The starting design was a 65-residue minibinder that lay along the N-terminal strand of a GNAT family acetyltransferase from Chitinophagaceae and reached onto a neighbouring helix. All structures and binding effects described here were predicted by computation, and none was measured.

Target sequence: MQPITVVSYEPKYRKDFDYLNRAWIEKYFRIEPADDYVLLNPDETVIKPGGSILIALENNTAVGVVGLKKINDTDYEMIKMAVSENSQGKGIGAILGKAVIEEAARLGAHKVILYSNTGLLPALSLYRKLGFVEVPLEPDNDYIRSDIKMELLINNSARSSRDGESPRQEQNAVF

Starting design: MFDYYKFSDKSKIDTFQDENGNYWVVVKDENGTLYLFRAETLEELAEVLAEVERMLREDPEELLR

This is the structural model for those sequences.
Amino acid sequence: MQPITVVSYEPKYRKDFDYLNRAWIEKYFRIEPADDYVLLNPDETVIKPGGSILIALENNTAVGVVGLKKINDTDYEMIKMAVSENSQGKGIGAILGKAVIEEAARLGAHKVILYSNTGLLPALSLYRKLGFVEVPLEPDNDYIRSDIKMELLINNSARSSRDGESPRQEQNAVF
Amino acid sequence: MFDYYKFSDKSKIDTFQDENGNYWVVVKDENGTLYLFRAETLEELAEVLAEVERMLREDPEELLR
Repeated sequence: MQPITVVSYEPKYRKDFDYLNRAWIEKYFRIEPADDYVLLNPDETVIKPGGSILIALENNTAVGVVGLKKINDTDYEMIKMAVSENSQGKGIGAILGKAVIEEAARLGAHKVILYSNTGLLPALSLYRKLGFVEVPLEPDNDYIRSDIKMELLINNSARSSRDGESPRQEQNAVF
Repeated sequence: MFDYYKFSDKSKIDTFQDENGNYWVVVKDENGTLYLFRAETLEELAEVLAEVERMLREDPEELLR
């Protein structure tokens, strides 16, 4: 029985992070300057500012990646989700989506946002199943290809307790 | 000198169902690494849980490979 594993980013995974994301960006769109800035410098642009990158491994081969960029003390952005074409349809996107939401909760996030494109139907279906909901898109954003914004609130519900008249904001994330 | 996850500490073991209807058993180690084992049916899920329990009880380092 061979598991899929999800590990935290290390420099040895930079090429996998880059290649897996370039594959879908070049297939459906074009590489934009903001892509190169992140993909070529993930330590400086994602990790050091307080974010994370998660790598899904199958038989020691990177088959999926996702980034989590810190926006501020409470908001994080899920970025650069990619699954190898040879490994699609195996639930790896769901695995990485759940793992990155859990990582956001561990880091203290109250909200995770993402930007995507309405033509990426399998991705949007996954994000809705993970609990993301569409919200208004800002008129100017970093990527020309982005035409939809979604968000997920990290709630401190049923797991932690509390007293019945509890506040509205402090709810646990539930998986 | 880290302790390994044990199956009796259920706060470290979870399951979920993916978008294709497959089940996954998830174990998280002390470093935050996830190990995910797939099952296609509830019967297979029970078998996977039993095997994961055996590995955690007998040879938790088997998960590290």

The binder's fourth strand paired with the target through backbone hydrogen bonds, L34 to target V6 and L36 to target I4. Binder F16, W24 and L36 gathered around target I95, while binder F37, V48 and E51 met target M1. A salt bridge joined binder K28 to target E102, and binder N20 hydrogen-bonded to the backbone of target G89.

The first candidate, D18L, replaced a second-strand aspartate that rested against target G91. The modelled interaction became much weaker than the starting design's, and no reliable binding pose emerged. Leucine may have been too bulky or too nonpolar for a spot so near the target's backbone.

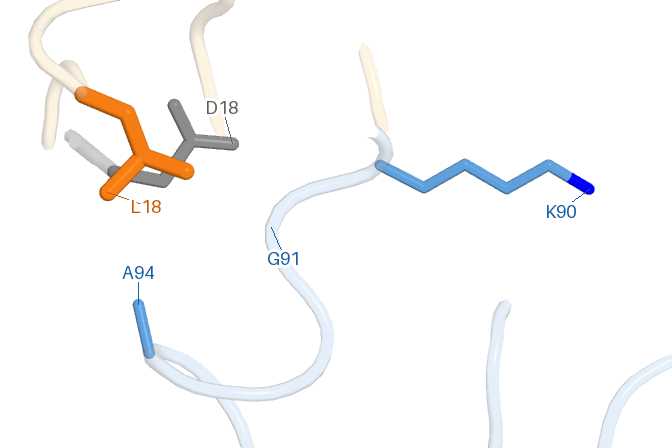
D18L is shown near target K90, G91 and A94, with the old side chain gray, the new one orange and target residues blue. Each close-up shows one of several predicted models, with close polar atoms joined by dashes; the text follows the consensus of the predictions, so the two can differ.

F37W enlarged the fourth-strand ring that lay against target M1 and P3. This strengthened the modelled interaction, and the candidate became the current lead. Tryptophan touched the same two residues, so its broader ring probably covered their nonpolar surfaces more fully.

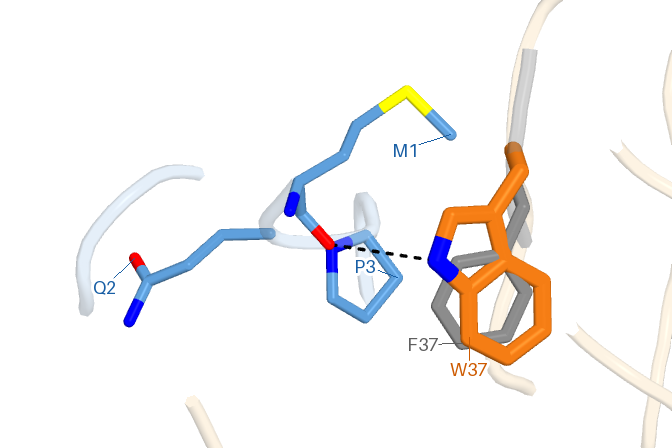
F37W is shown with target M1, Q2 and P3.

L34V shortened the fourth-strand leucine that met target V6 through both backbone and side chain. Against the current lead, the modelled interaction was weaker. The hydrogen bond survived but the side-chain contact did not, suggesting that valine lacked the reach.

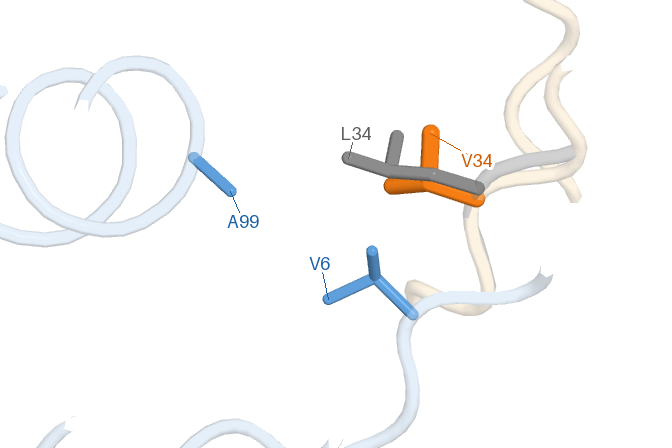
L34V appears beside target V6 and A99.

W37M put a flexible chain in place of the ring covering target M1 and P3. A much weaker modelled interaction followed, with no dependable placement of the binder. Methionine is hydrophobic, but it presumably could not supply the flat face that suits stacking against proline.

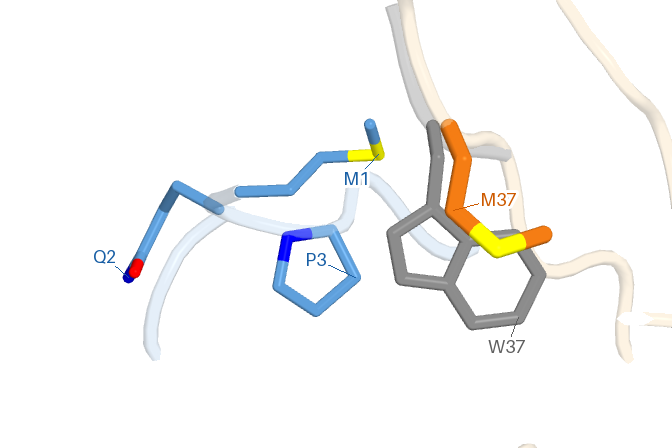
Target M1, Q2 and P3 are drawn around W37M.

W37L offered a branched aliphatic side chain where tryptophan had touched target M1 and P3. The modelled interaction weakened sharply, and the pose was again uncertain. Hydrophobicity alone seemed insufficient here.

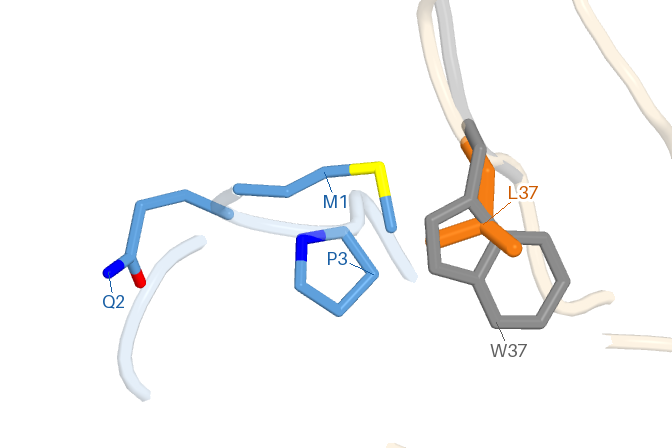
W37L is shown alongside target M1, Q2 and P3.

In the third strand, W24S exchanged the tryptophan lying against target I4 and I95 for a small polar residue. The candidate had a far weaker modelled interaction and no convincing pose. The large ring probably filled the space between the target's strand and helix, which serine could not span.

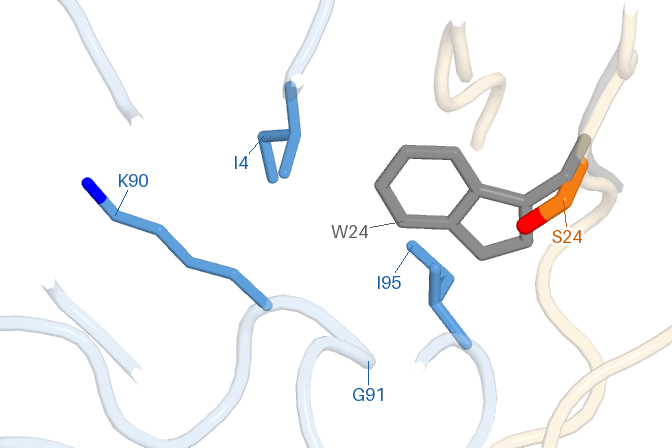
W24S is shown with target I4, K90, G91 and I95.

F2R placed a charge in the binder's N-terminal loop, where phenylalanine had no consistent contact with the target. The modelled interaction was essentially unchanged, and the substitution was not kept. Arginine found no lasting partner either, which likely explained the indifference.

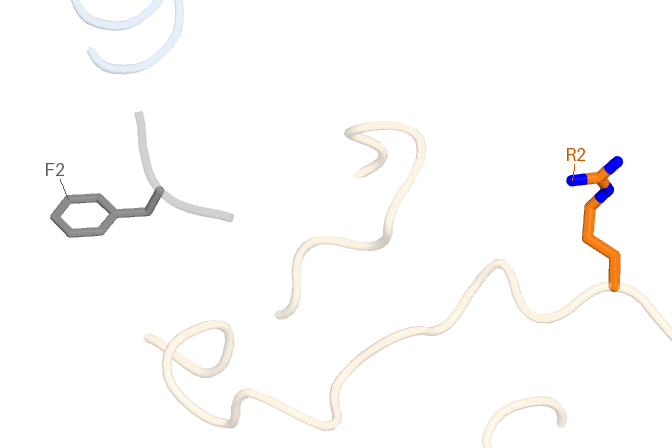
F2R is shown with the old binder overlaid on the new pose and no target residue near enough to draw.

L36W enlarged a fourth-strand residue that hydrogen-bonded to the backbone of target I4 and leaned on target I95. The modelled interaction got much weaker. Yet tryptophan kept the bond and touched target I4, I95 and K98, while binder F16 gained target A94 and binder L34 gained target A99. These added contacts did not explain the loss, though the ring may have crowded a space suited to leucine.

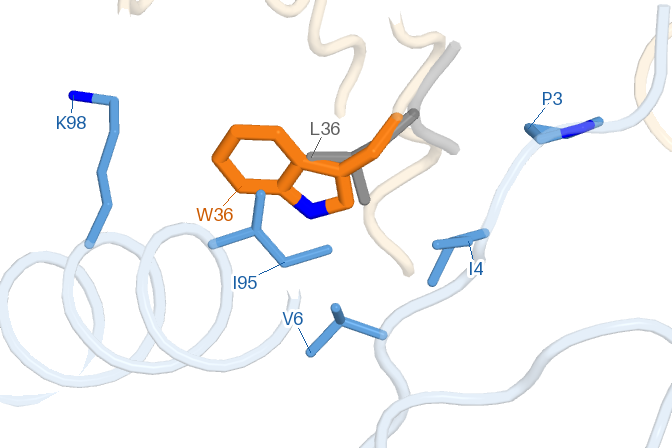
L36W appears among target P3, I4, V6, I95 and K98.

L34F introduced a ring at the leucine paired with target V6. The result was a weaker modelled interaction. Phenylalanine retained the backbone bond and side-chain contact and also reached target A99 and E102. The extra reach may have come with a poorer fit against the helix.

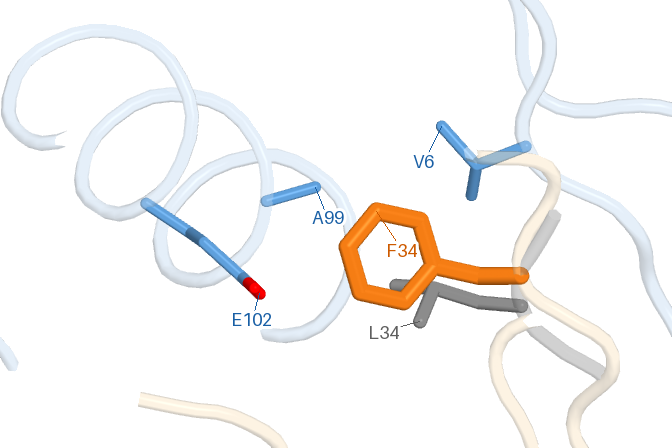
L34F is drawn with target V6, A99 and E102.

With W37V, a small branched residue took over from the tryptophan on target M1 and P3. The modelled interaction was far weaker, and the binder could not be placed with confidence. As with methionine and leucine, the loss of a broad aromatic face was the likely cause.

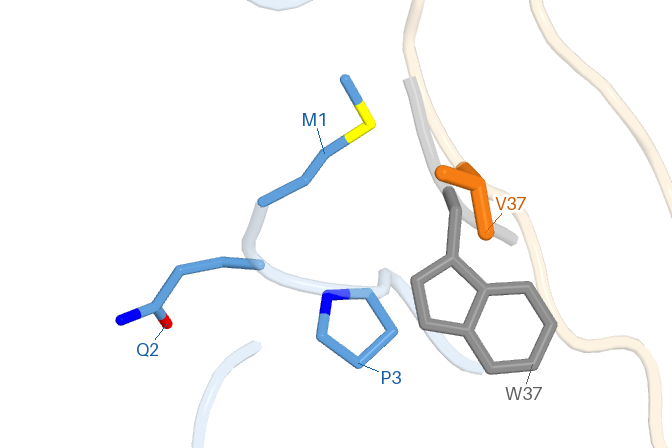
W37V is shown next to target M1, Q2 and P3.

L34N swapped the leucine against target V6 for a polar residue of similar size, and the modelled interaction weakened. Asparagine preserved both the backbone bond and the contact with V6, so the difference probably lay in chemistry: an amide is a poor partner for a nonpolar valine.

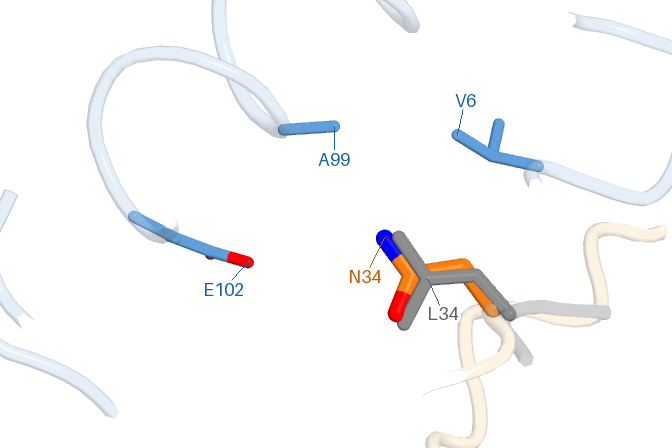
L34N appears with target V6, A99 and E102.

E19K reversed the charge of a binder loop residue that touched target K129. This left the modelled interaction much weaker, without a trustworthy pose. Repulsion between the two lysines was a plausible reason.

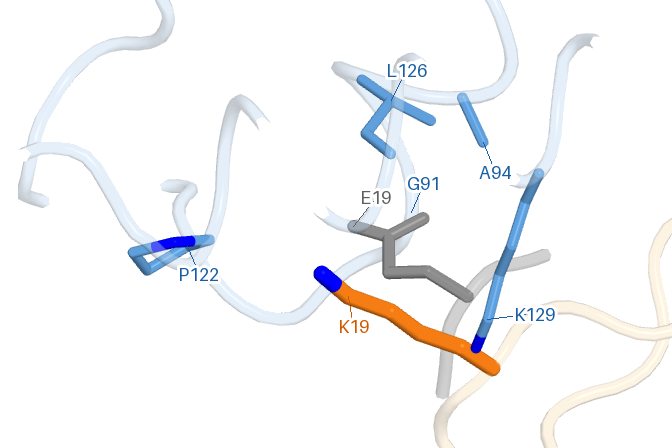
E19K is shown with target G91, A94, P122, L126 and K129.

D18Q lengthened and neutralized the side chain beside target G91. The modelled interaction came out weaker. The binder shifted, and glutamine only grazed target K90 and G91, although binder E19 gained a salt bridge to target K129. Taken with D18L, this suggested that the site preferred a short acidic residue and tolerated a polar replacement better than a nonpolar one.

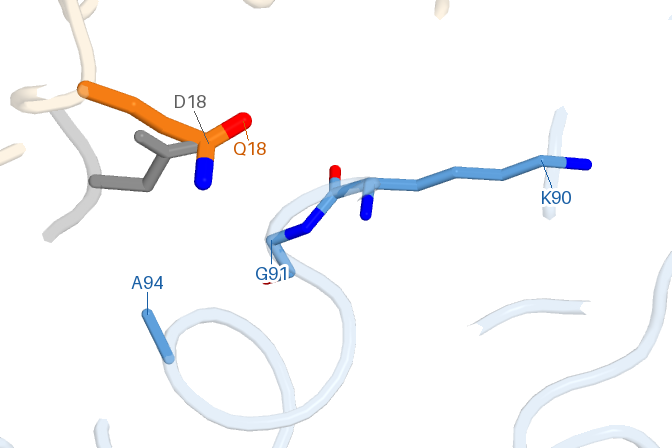
Target K90, G91 and A94 are drawn beside D18Q.

Y4Q removed a ring from the binder's N-terminal loop, where it had no stable target contact. The strength of the modelled interaction stayed about the same, and the current lead kept its tyrosine. Glutamine also failed to engage the target, so the position seemed to matter little in this pose.

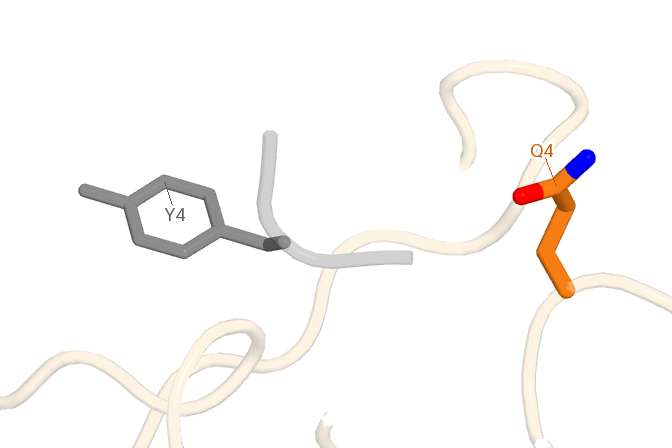
Y4Q is shown with the old binder superimposed on the new pose, without any target residue close enough to include.

F2L put leucine at the loop position where phenylalanine lacked a regular target partner. It made no appreciable difference to the modelled interaction and was not carried forward. Like arginine, leucine formed no persistent contact, which probably left little to gain or lose.

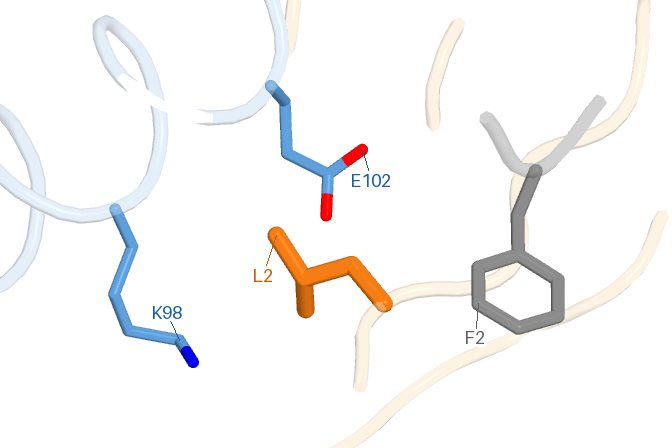
F2L is shown near target K98 and E102, with the old binder overlaid on the new pose.

Y35H placed a smaller ring in the fourth strand, where tyrosine lay against target P3 and T5. The modelled interaction became much stronger, and this candidate, carrying F37W+Y35H, became the current lead. Histidine touched the same two residues, but the pose shifted. Binder F2 now met target A99, and binder Y4 both rested against target E102 and hydrogen-bonded to it. The smaller ring may have let the binder settle so that its previously idle loop reached the helix.

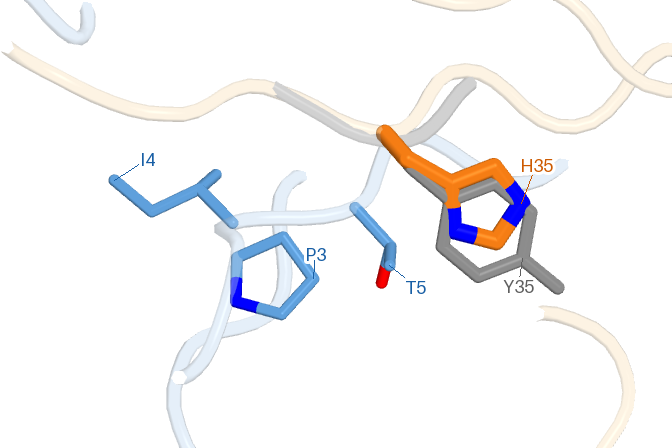
Y35H is shown with target P3, I4 and T5.

On that background, W37F restored the original phenylalanine where tryptophan covered target M1 and P3. The modelled interaction weakened greatly. Phenylalanine held on to P3 but lost M1, suggesting that the larger ring was needed to span both in the shifted pose.

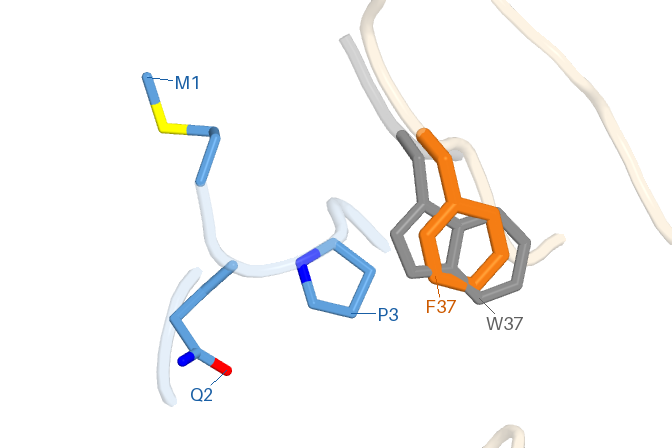
W37F appears beside target M1, Q2 and P3.

F16D replaced the second-strand ring lying against target K98 with an acid. Compared with the current lead, the modelled interaction was much weaker. Aspartate formed a salt bridge with K98, and binder E19 gained contact with target K129. However, packing was lost between binder F2 and target A99, binder Y4 and target E102, and binder D18 and target G91. A charge pair apparently could not replace a ring that may have lain along the lysine's hydrocarbon stem and steadied the pose.

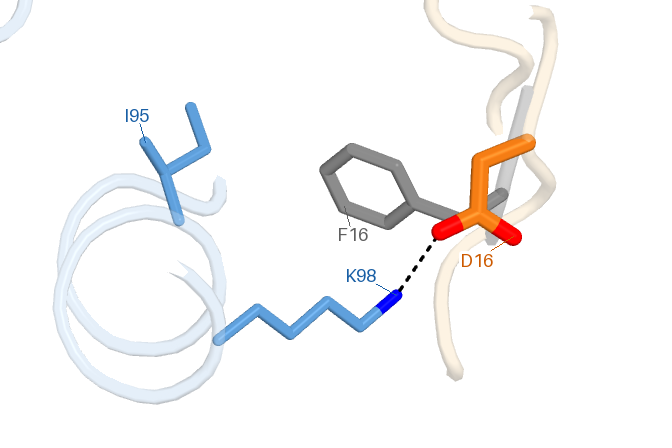
F16D is drawn with target I95 and K98.

The best design overall was F37W+Y35H, with a confidently predicted interface and a modelled interaction much stronger than at the start.

Final design: MFDYYKFSDKSKIDTFQDENGNYWVVVKDENGTLHLWRAETLEELAEVLAEVERMLREDPEELLR

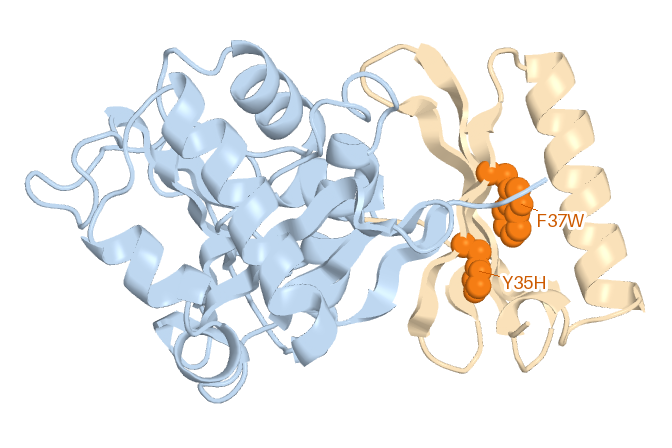
The final complex is shown with the target pale blue, the binder pale orange and the side chains from F37W+Y35H as orange spheres.

For this target, the predictions favored a binder strand paired with target I4 and V6 and fitted with side chains of closely matched size. Leucine did best at binder position 34, ahead of smaller, larger and polar alternatives, and it far outperformed tryptophan at 36. Histidine was preferred to tyrosine at 35, and tryptophan was the best cover tried at 37 for target M1 and P3. Beside that strand, the predictions favored keeping binder W24 against target I4 and I95, and binder F16 against target K98.

At the edges, they favored a short acid at binder position 18 and glutamate over lysine at 19, near target K129. Binder F2 and Y4 joined the interface only after the pose shifted, so their earlier tolerance of substitution may no longer hold. The contacts of binder N20, K28 and V48 were present in both the starting and final designs but went untested. The changes to avoid, by these predictions, were stripping the rings from binder positions 16, 24 and 37, placing a positive charge beside target K129, and adding bulk at binder positions 34 or 36, even where it brought extra contacts.